# Tuning a nanobody against holo-[acyl-carrier-protein] synthase

The target is holo-[acyl-carrier-protein] synthase from Alphaproteobacteria: MIIGIGHDICDQRRISRLFDRFGQRFVGRVYTADEQAELASRSNKAAYLAGRFAVKEAVYKALASADQTGMQWQHAQTLSTASGAPALTLSGACLAGLKNVCPTGFSPHLHLSISDEPPYSSAFVVFSALASEQVRQLPPT

The starting nanobody, numbered sequentially along its chain, is: DVQLVESGGGLVQPGGSLRLSCAASESFVGKYEMAWYRQGPGEQRELVAVILSFNLKLYADSVKGRFTISRDNAKNMVYLLMSNLRPEDTAVYYCNRDYEEPWGQGTQVTVSS

Backbone model:
């Protein structure tokens, strides 16, 4: 069952202005250390920053039914997998909020899509819940 | 169309305080970043303070520790509390989402003895 949906569109030019004005004070508060390390290897820094910014906003919107107290930007991290696909990880109050809205006896699942069409980046986040017992049908050897 | 109305400016002595207000005509203040800009005589508009989601606030070095940005999403309002004002803070102050047209009329802040 779906337990949360969030969407955000981010203007890459706005992110560039924030970066130009505030520099590390912006990047260091919004992006995790691992995201910042990933940024260093990107040729299109504005698209990278805007895409991850949109994911963090989409996560916040997807958790609107949770207690959002203490949620921070760095609690929603998106890193590229080996295939190049983005993978979303939650921590802190964002993870706690997801667990809170997930029904007892269910496991939360995270789904993410990012699109870039300059000057815009967009993100869709879906949180789903699957019954934990349904995934135990094959015990380990 | 979004309309932005700034208010709360005035004449104040150095070291004084003012609170600026920004009313937006549409319910979007809580969904997006909101910012205060200022423009001194013969200068370009400069970004002074921004408030992002999760109540993250960022300030230009020239105002850090003296200015506080805040918002009231229910009232669709953005505020700038200015304290320990200096003559260099004299400018027309504007609120805006992302440095784009249309701009409001702004509110004049004058810091003079």

All structures and binding effects here, however plausible, are computed rather than measured.

## Tyrosine in place of Phe54

The binder's Phe54, in CDR2, rests against the target's Tyr60, Met71, Gln72 and Trp73. How does a tyrosine variant bind by comparison?

It is predicted to bind about as well, so the starting sequence remains the working design. Tyrosine keeps those contacts and hydrogen-bonds to the backbone of target Lys56, perhaps only repaying the cost of taking its hydroxyl out of water.

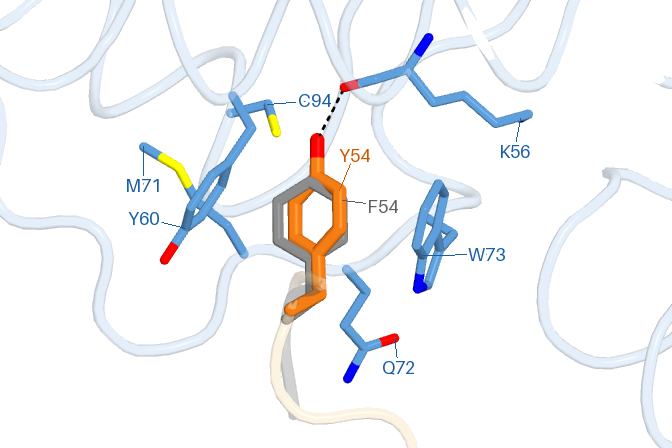
Tyrosine (orange) in place of Phe54 (gray), with target residues including Lys56, Tyr60 and Trp73 in blue. Here and below, any dashes link polar atoms that lie close in one sampled model; a bond that most other predictions lack is treated as absent in the text.

## Tryptophan in place of Leu58

Leu58, also in CDR2, lies against the target's helical Phe22 and Phe26. Is tryptophan here likely to strengthen binding?

No, predicted binding is far weaker, and leucine stays. The variant cannot be placed reliably on the target, possibly because the double ring is too bulky.

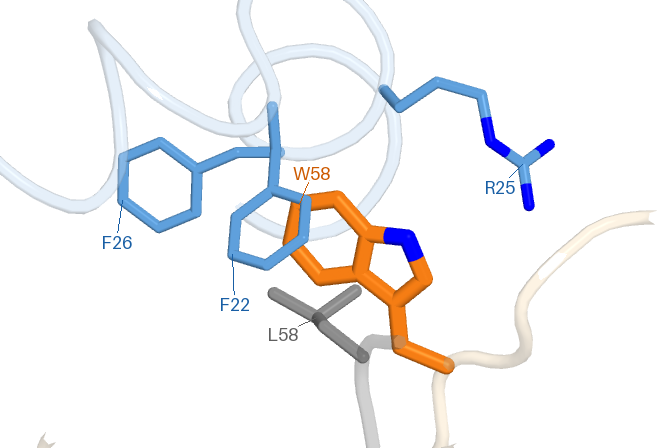
Tryptophan in place of Leu58, beside target Phe22, Arg25 and Phe26.

## Tyrosine in place of Phe54, alanine in place of Tyr59

Tyrosine returns at binder position 54, while alanine replaces CDR2's Tyr59, whose backbone hydrogen-bonds to target Arg25. Is the pair expected to enhance or reduce affinity?

It is expected to enhance it, and both mutations enter the working design. Tyr54 now rests on target Lys56 as well as bonding to it, and Ala59 keeps its backbone bond. Since Tyr54 alone is neutral, the gain presumably involves alanine, though the contacts do not show how.

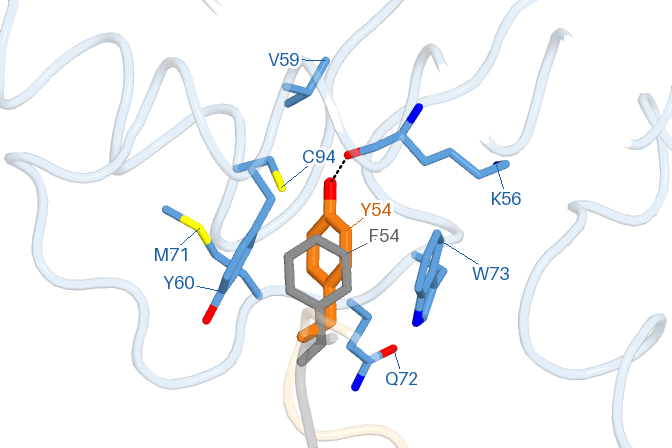
Tyrosine in place of Phe54, near target Lys56, Tyr60 and Trp73.

## Glutamate in place of Leu58

This step puts a negative charge where the binder's Leu58 meets target Phe22 and Phe26. Does glutamate reduce affinity?

Yes, computed affinity falls sharply, and the mutation is dropped. Glu58 forms salt bridges with target Arg25 and Arg29 but loses Phe26. Charge pairing apparently cannot replace hydrophobic contact here.

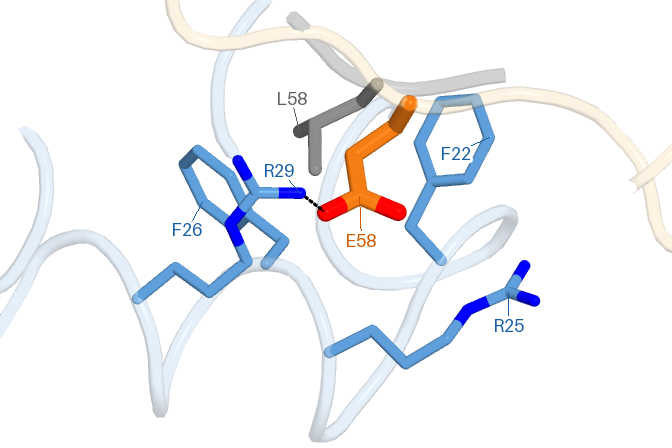
Glutamate in place of Leu58, with target Phe22, Arg25, Phe26 and Arg29.

## Arginine in place of Leu56

CDR2's Leu56 touches the target's Arg29 and Trp73. Does an arginine variant gain or lose affinity?

It loses a great deal in the prediction, so leucine remains. No dependable bound structure emerges, although repulsion from target Arg29 is a plausible cause.

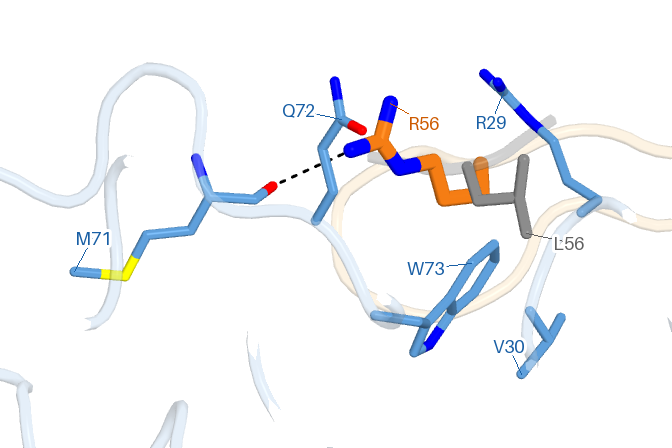
Arginine in place of Leu56, near target Arg29 and Trp73.

## Aspartate in place of Glu33, isoleucine in place of Leu56, phenylalanine in place of Leu58

CDR1's Glu33 forms a salt bridge with target Arg14, while the two binder leucines cover target Phe22, Phe26, Arg29 and Trp73. How does this triple variant compare with the working design?

It is modelled to bind more weakly and is set aside. Asp33 keeps the bridge and Phe58 adds contact with target Arg25 and Arg29, but Ile56 leaves Arg29, and the binder's Leu52 leaves Trp73. No single mutation can be blamed.

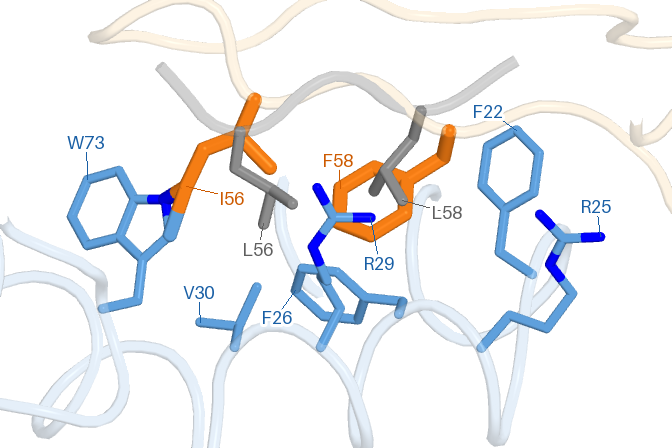
Phenylalanine in place of Leu58 and isoleucine in place of Leu56, with target Phe22, Phe26, Arg29 and Trp73.

## Alanine in place of Leu56, asparagine in place of Asp98

The binder's Leu56 spans target Arg29 and Trp73, and CDR3's Asp98 touches target Arg14 and pairs with Arg17. Is shrinking one and neutralizing the other likely to strengthen binding?

No, the prediction is much weaker binding, and neither is kept. Ala56 no longer reaches Trp73, and Asn98 only grazes its two arginines. Either loss could matter.

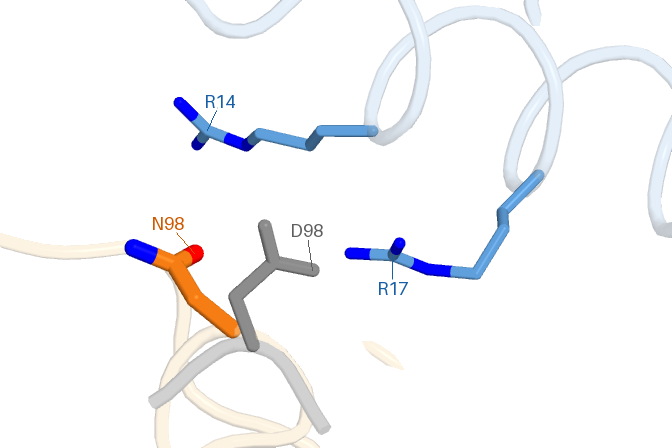
Asparagine in place of Asp98, beside target Arg14 and Arg17.

## Isoleucine in place of Val50, Tyr54 and Ala59

In CDR2, Val50 touches target Leu18 and Phe22, Tyr54 sits by target Tyr60 and Trp73, and Ala59 bonds to target Arg25. Should three isoleucines enhance or reduce affinity?

They are expected to do neither, and the working design stands. Ile50 and Ile59 preserve their predecessors' contacts. Ile54 touches less of the target but gains a backbone hydrogen bond to Trp73 as the binder's Ser53 loses one, so the changes may balance.

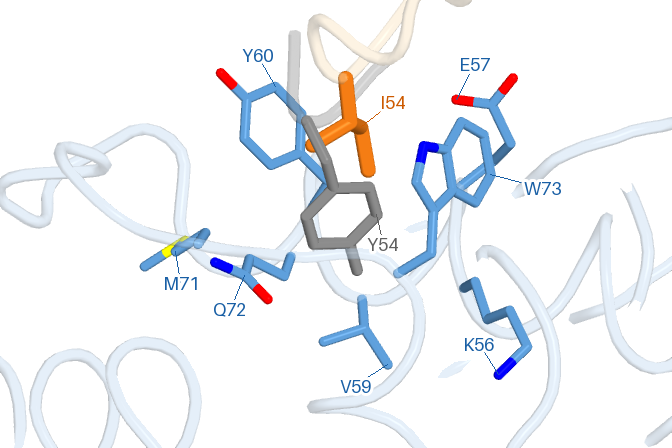
Isoleucine in place of Tyr54, near target Tyr60 and Trp73.

## Valine in place of Leu58, isoleucine in place of Ala59

The binder's Leu58 covers target Phe22 and Phe26, next to Ala59's backbone bond with target Arg25. Do these two mutations reduce affinity?

Yes, predicted affinity drops steeply, and both are discarded. The complex cannot be modelled with confidence. Since Ile59 is tolerated in the previous step, suspicion falls on valine, which may be too short to reach the rings.

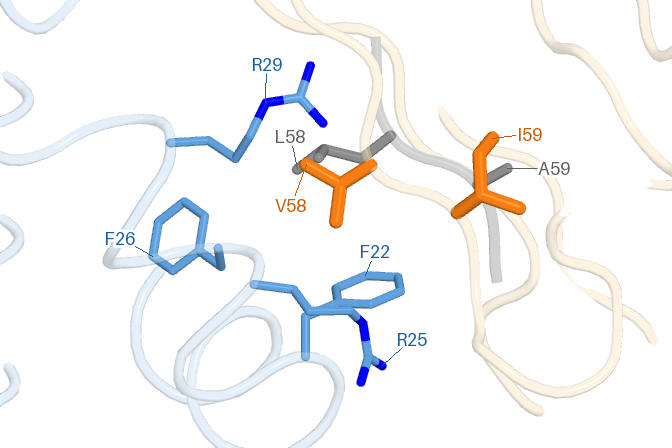
Valine in place of Leu58 and isoleucine in place of Ala59, with target Phe22, Arg25 and Phe26.

## Asparagine in place of Ser53, tyrosine in place of Leu56

CDR2's Ser53 hydrogen-bonds to target Glu57 and, like the binder's Leu56, leans on target Trp73. Does this variant gain or lose affinity?

It is predicted to lose heavily and is not kept. Asn53 retains the Glu57 bond but not serine's backbone bond to Trp73, and Tyr56 touches only target Arg29. Poorer contact with Trp73 may be responsible.

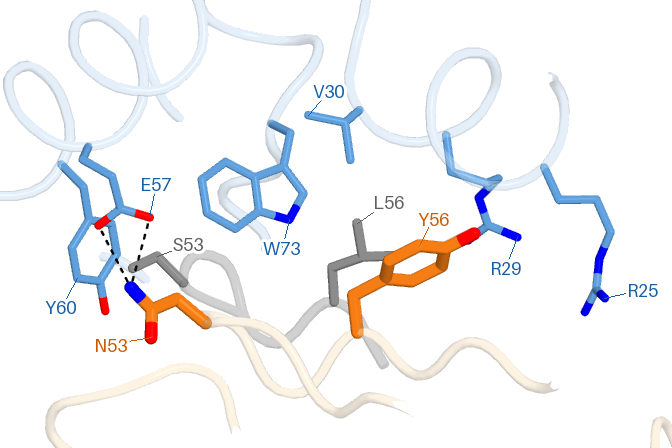
Asparagine in place of Ser53 and tyrosine in place of Leu56, with target Arg29, Glu57 and Trp73.

## Arginine in place of Ser53

Now the binder's Ser53, partner of target Glu57 and Trp73, changes alone. How does the arginine variant bind compared with the working design?

It is predicted to bind far more tightly and becomes the working design. Arg53 forms a salt bridge with Glu57, lies along target Tyr60 and Trp73, and keeps the backbone bond to Trp73. Its charge and reach probably outweigh Tyr54's lost contacts with target Lys56.

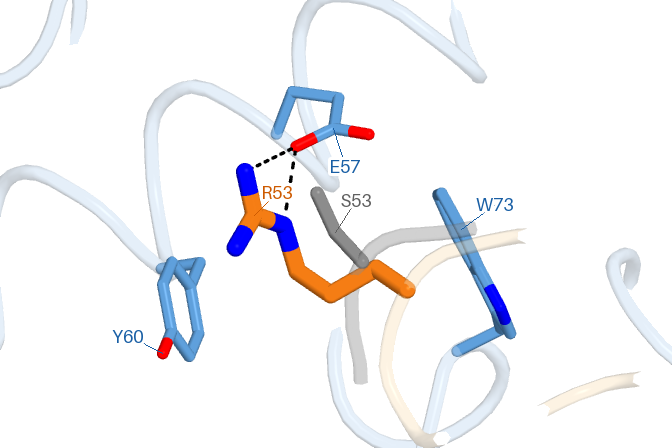
Arginine in place of Ser53, beside target Glu57, Tyr60 and Trp73.

## Glutamine in place of Glu33, phenylalanine in place of Leu58, glutamate in place of Tyr99

The binder's Glu33 pairs with target Arg14 but now lies near the negative target Glu57. Leu58 touches target Phe22, Arg25 and Phe26, and CDR3's Tyr99 rests on target Arg17. Is this trio likely to strengthen binding?

Yes, predicted binding improves, and all three are carried forward. Gln33 hydrogen-bonds to Arg14 and touches target Leu18, Phe58 extends to target Arg29, and Glu99 scarcely meets Arg17. Relieved repulsion and broader packing may both help, but neither is isolated.

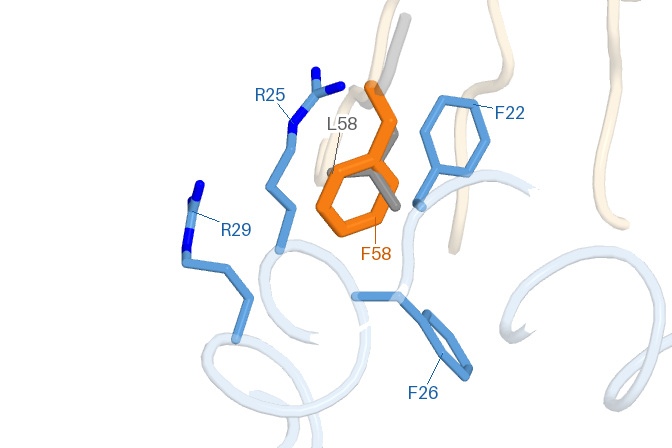
Phenylalanine in place of Leu58, with target Phe22, Arg25, Phe26 and Arg29.

## Tryptophan in place of Gln33

The binder's Gln33 bonds to target Arg14 and touches Leu18. Is tryptophan expected to enhance or reduce affinity?

It is expected to reduce it, so glutamine stays. Trp33 additionally reaches target Ile15 and Phe53 but forfeits the hydrogen bond, suggesting that a polar partner for Arg14 matters more than bulk.

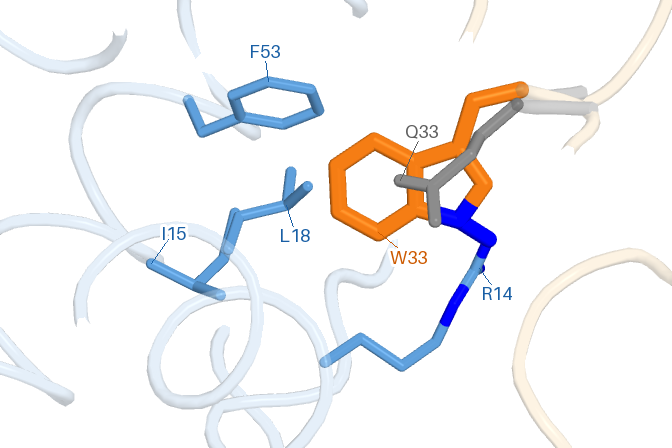
Tryptophan in place of Gln33, among target Arg14, Ile15, Leu18 and Phe53.

## Tryptophan in place of Leu52

CDR2's Leu52 nestles against target Phe26 and Trp73. Does tryptophan here reduce affinity?

Yes, modelled affinity falls greatly, and leucine is retained. Trp52 adds contact with target Leu18 and Phe53, but the binder's Val50 loses Leu18 and its Leu47 loses target Arg21. The larger ring may push its neighbors off the surface.

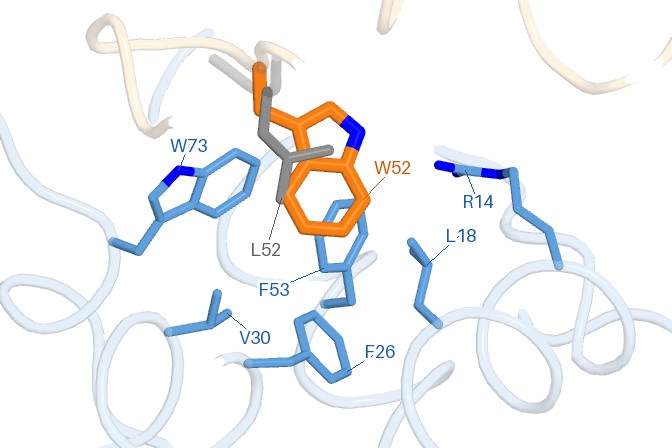
Tryptophan in place of Leu52, near target Leu18, Phe26, Phe53 and Trp73.

## Arginine in place of Gln33, isoleucine in place of Leu56, phenylalanine in place of Asp98

The binder's Gln33 and Asp98 engage target Arg14 and Arg17, while its Leu56 touches target Arg29 and Trp73. Does this variant gain or lose affinity?

It loses predicted affinity and is set aside. Arg33 brings a like charge to Arg14, and Ile56 loses Trp73. Phe98 gives up the Arg17 salt bridge, though the binder's Glu99 takes it over. Repulsion and lost packing could both contribute.

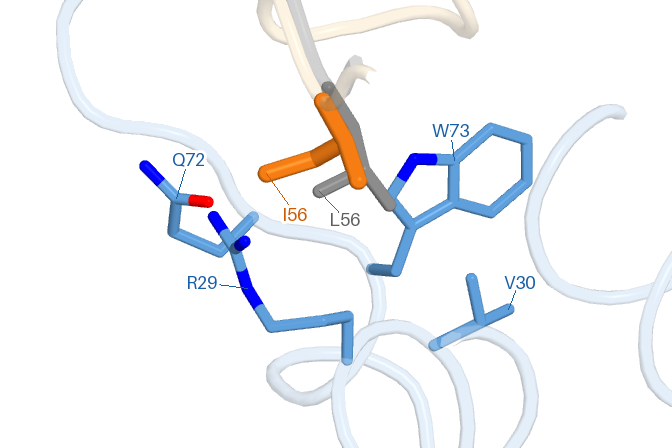
Isoleucine in place of Leu56, near target Arg29 and Trp73.

## Arginine in place of Leu52, isoleucine in place of Phe58, glutamine in place of Asp98

The binder's Leu52 and Phe58 cover target Phe22, Phe26 and Trp73, and its Asp98 pairs with target Arg17. How does this variant bind by comparison?

It is predicted to bind far more weakly, leaving the working design unchanged. No trustworthy structure explains why, but placing a charge among aromatic rings while shrinking Phe58 may be costly.

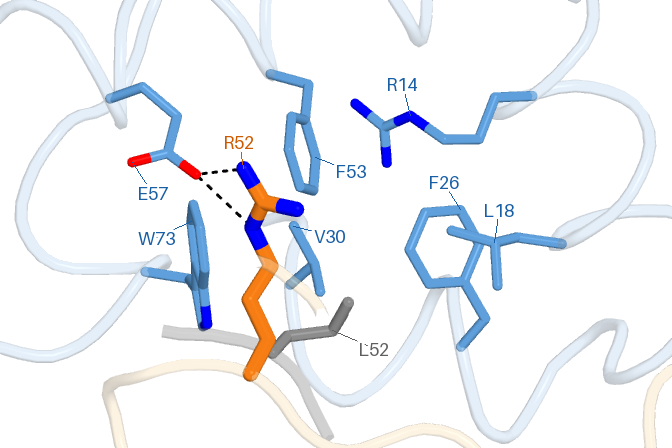
Arginine in place of Leu52, near target Phe26, Phe53 and Trp73.

## What the target wants from a binder

The best design carries Gln33, Arg53, Tyr54, Phe58, Ala59 and Glu99. Its interface is confidently modelled, and it is predicted to bind far better than the starting nanobody.

Its sequence is: DVQLVESGGGLVQPGGSLRLSCAASESFVGKYQMAWYRQGPGEQRELVAVILRYNLKFAADSVKGRFTISRDNAKNMVYLLMSNLRPEDTAVYYCNRDEEEPWGQGTQVTVSS

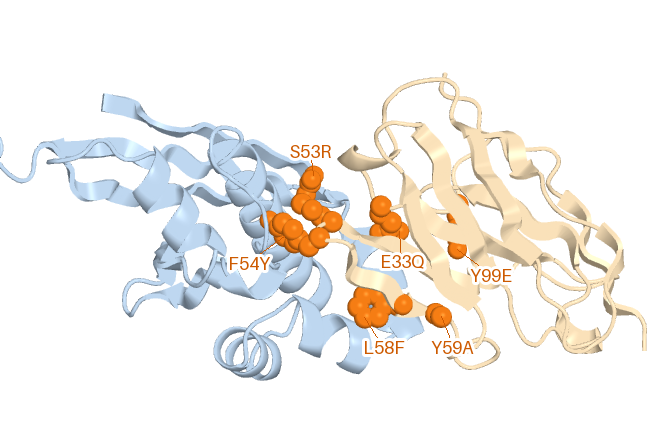
The final complex, with the target pale blue, the binder pale orange and the mutated side chains as orange spheres.

The predictions favor a hydrophobic CDR2 surface over target Phe22, Phe26 and Trp73, with leucines at binder positions 52 and 56 and phenylalanine or leucine at 58. Binder position 54 seems more forgiving, and 59 contacts the target through its backbone.

Around that core, they favor arginine at binder position 53 facing target Glu57, the clearest single gain. Less certainly, they favor a neutral hydrogen-bonding side chain at 33 and aspartate at 98, facing target Arg14 and Arg17.

They disfavor charges within the hydrophobic core, tryptophan at binder positions 33, 52 or 58, and changes that give up contact with target Phe26 or Trp73. Extra contacts alone do not ensure better predicted binding.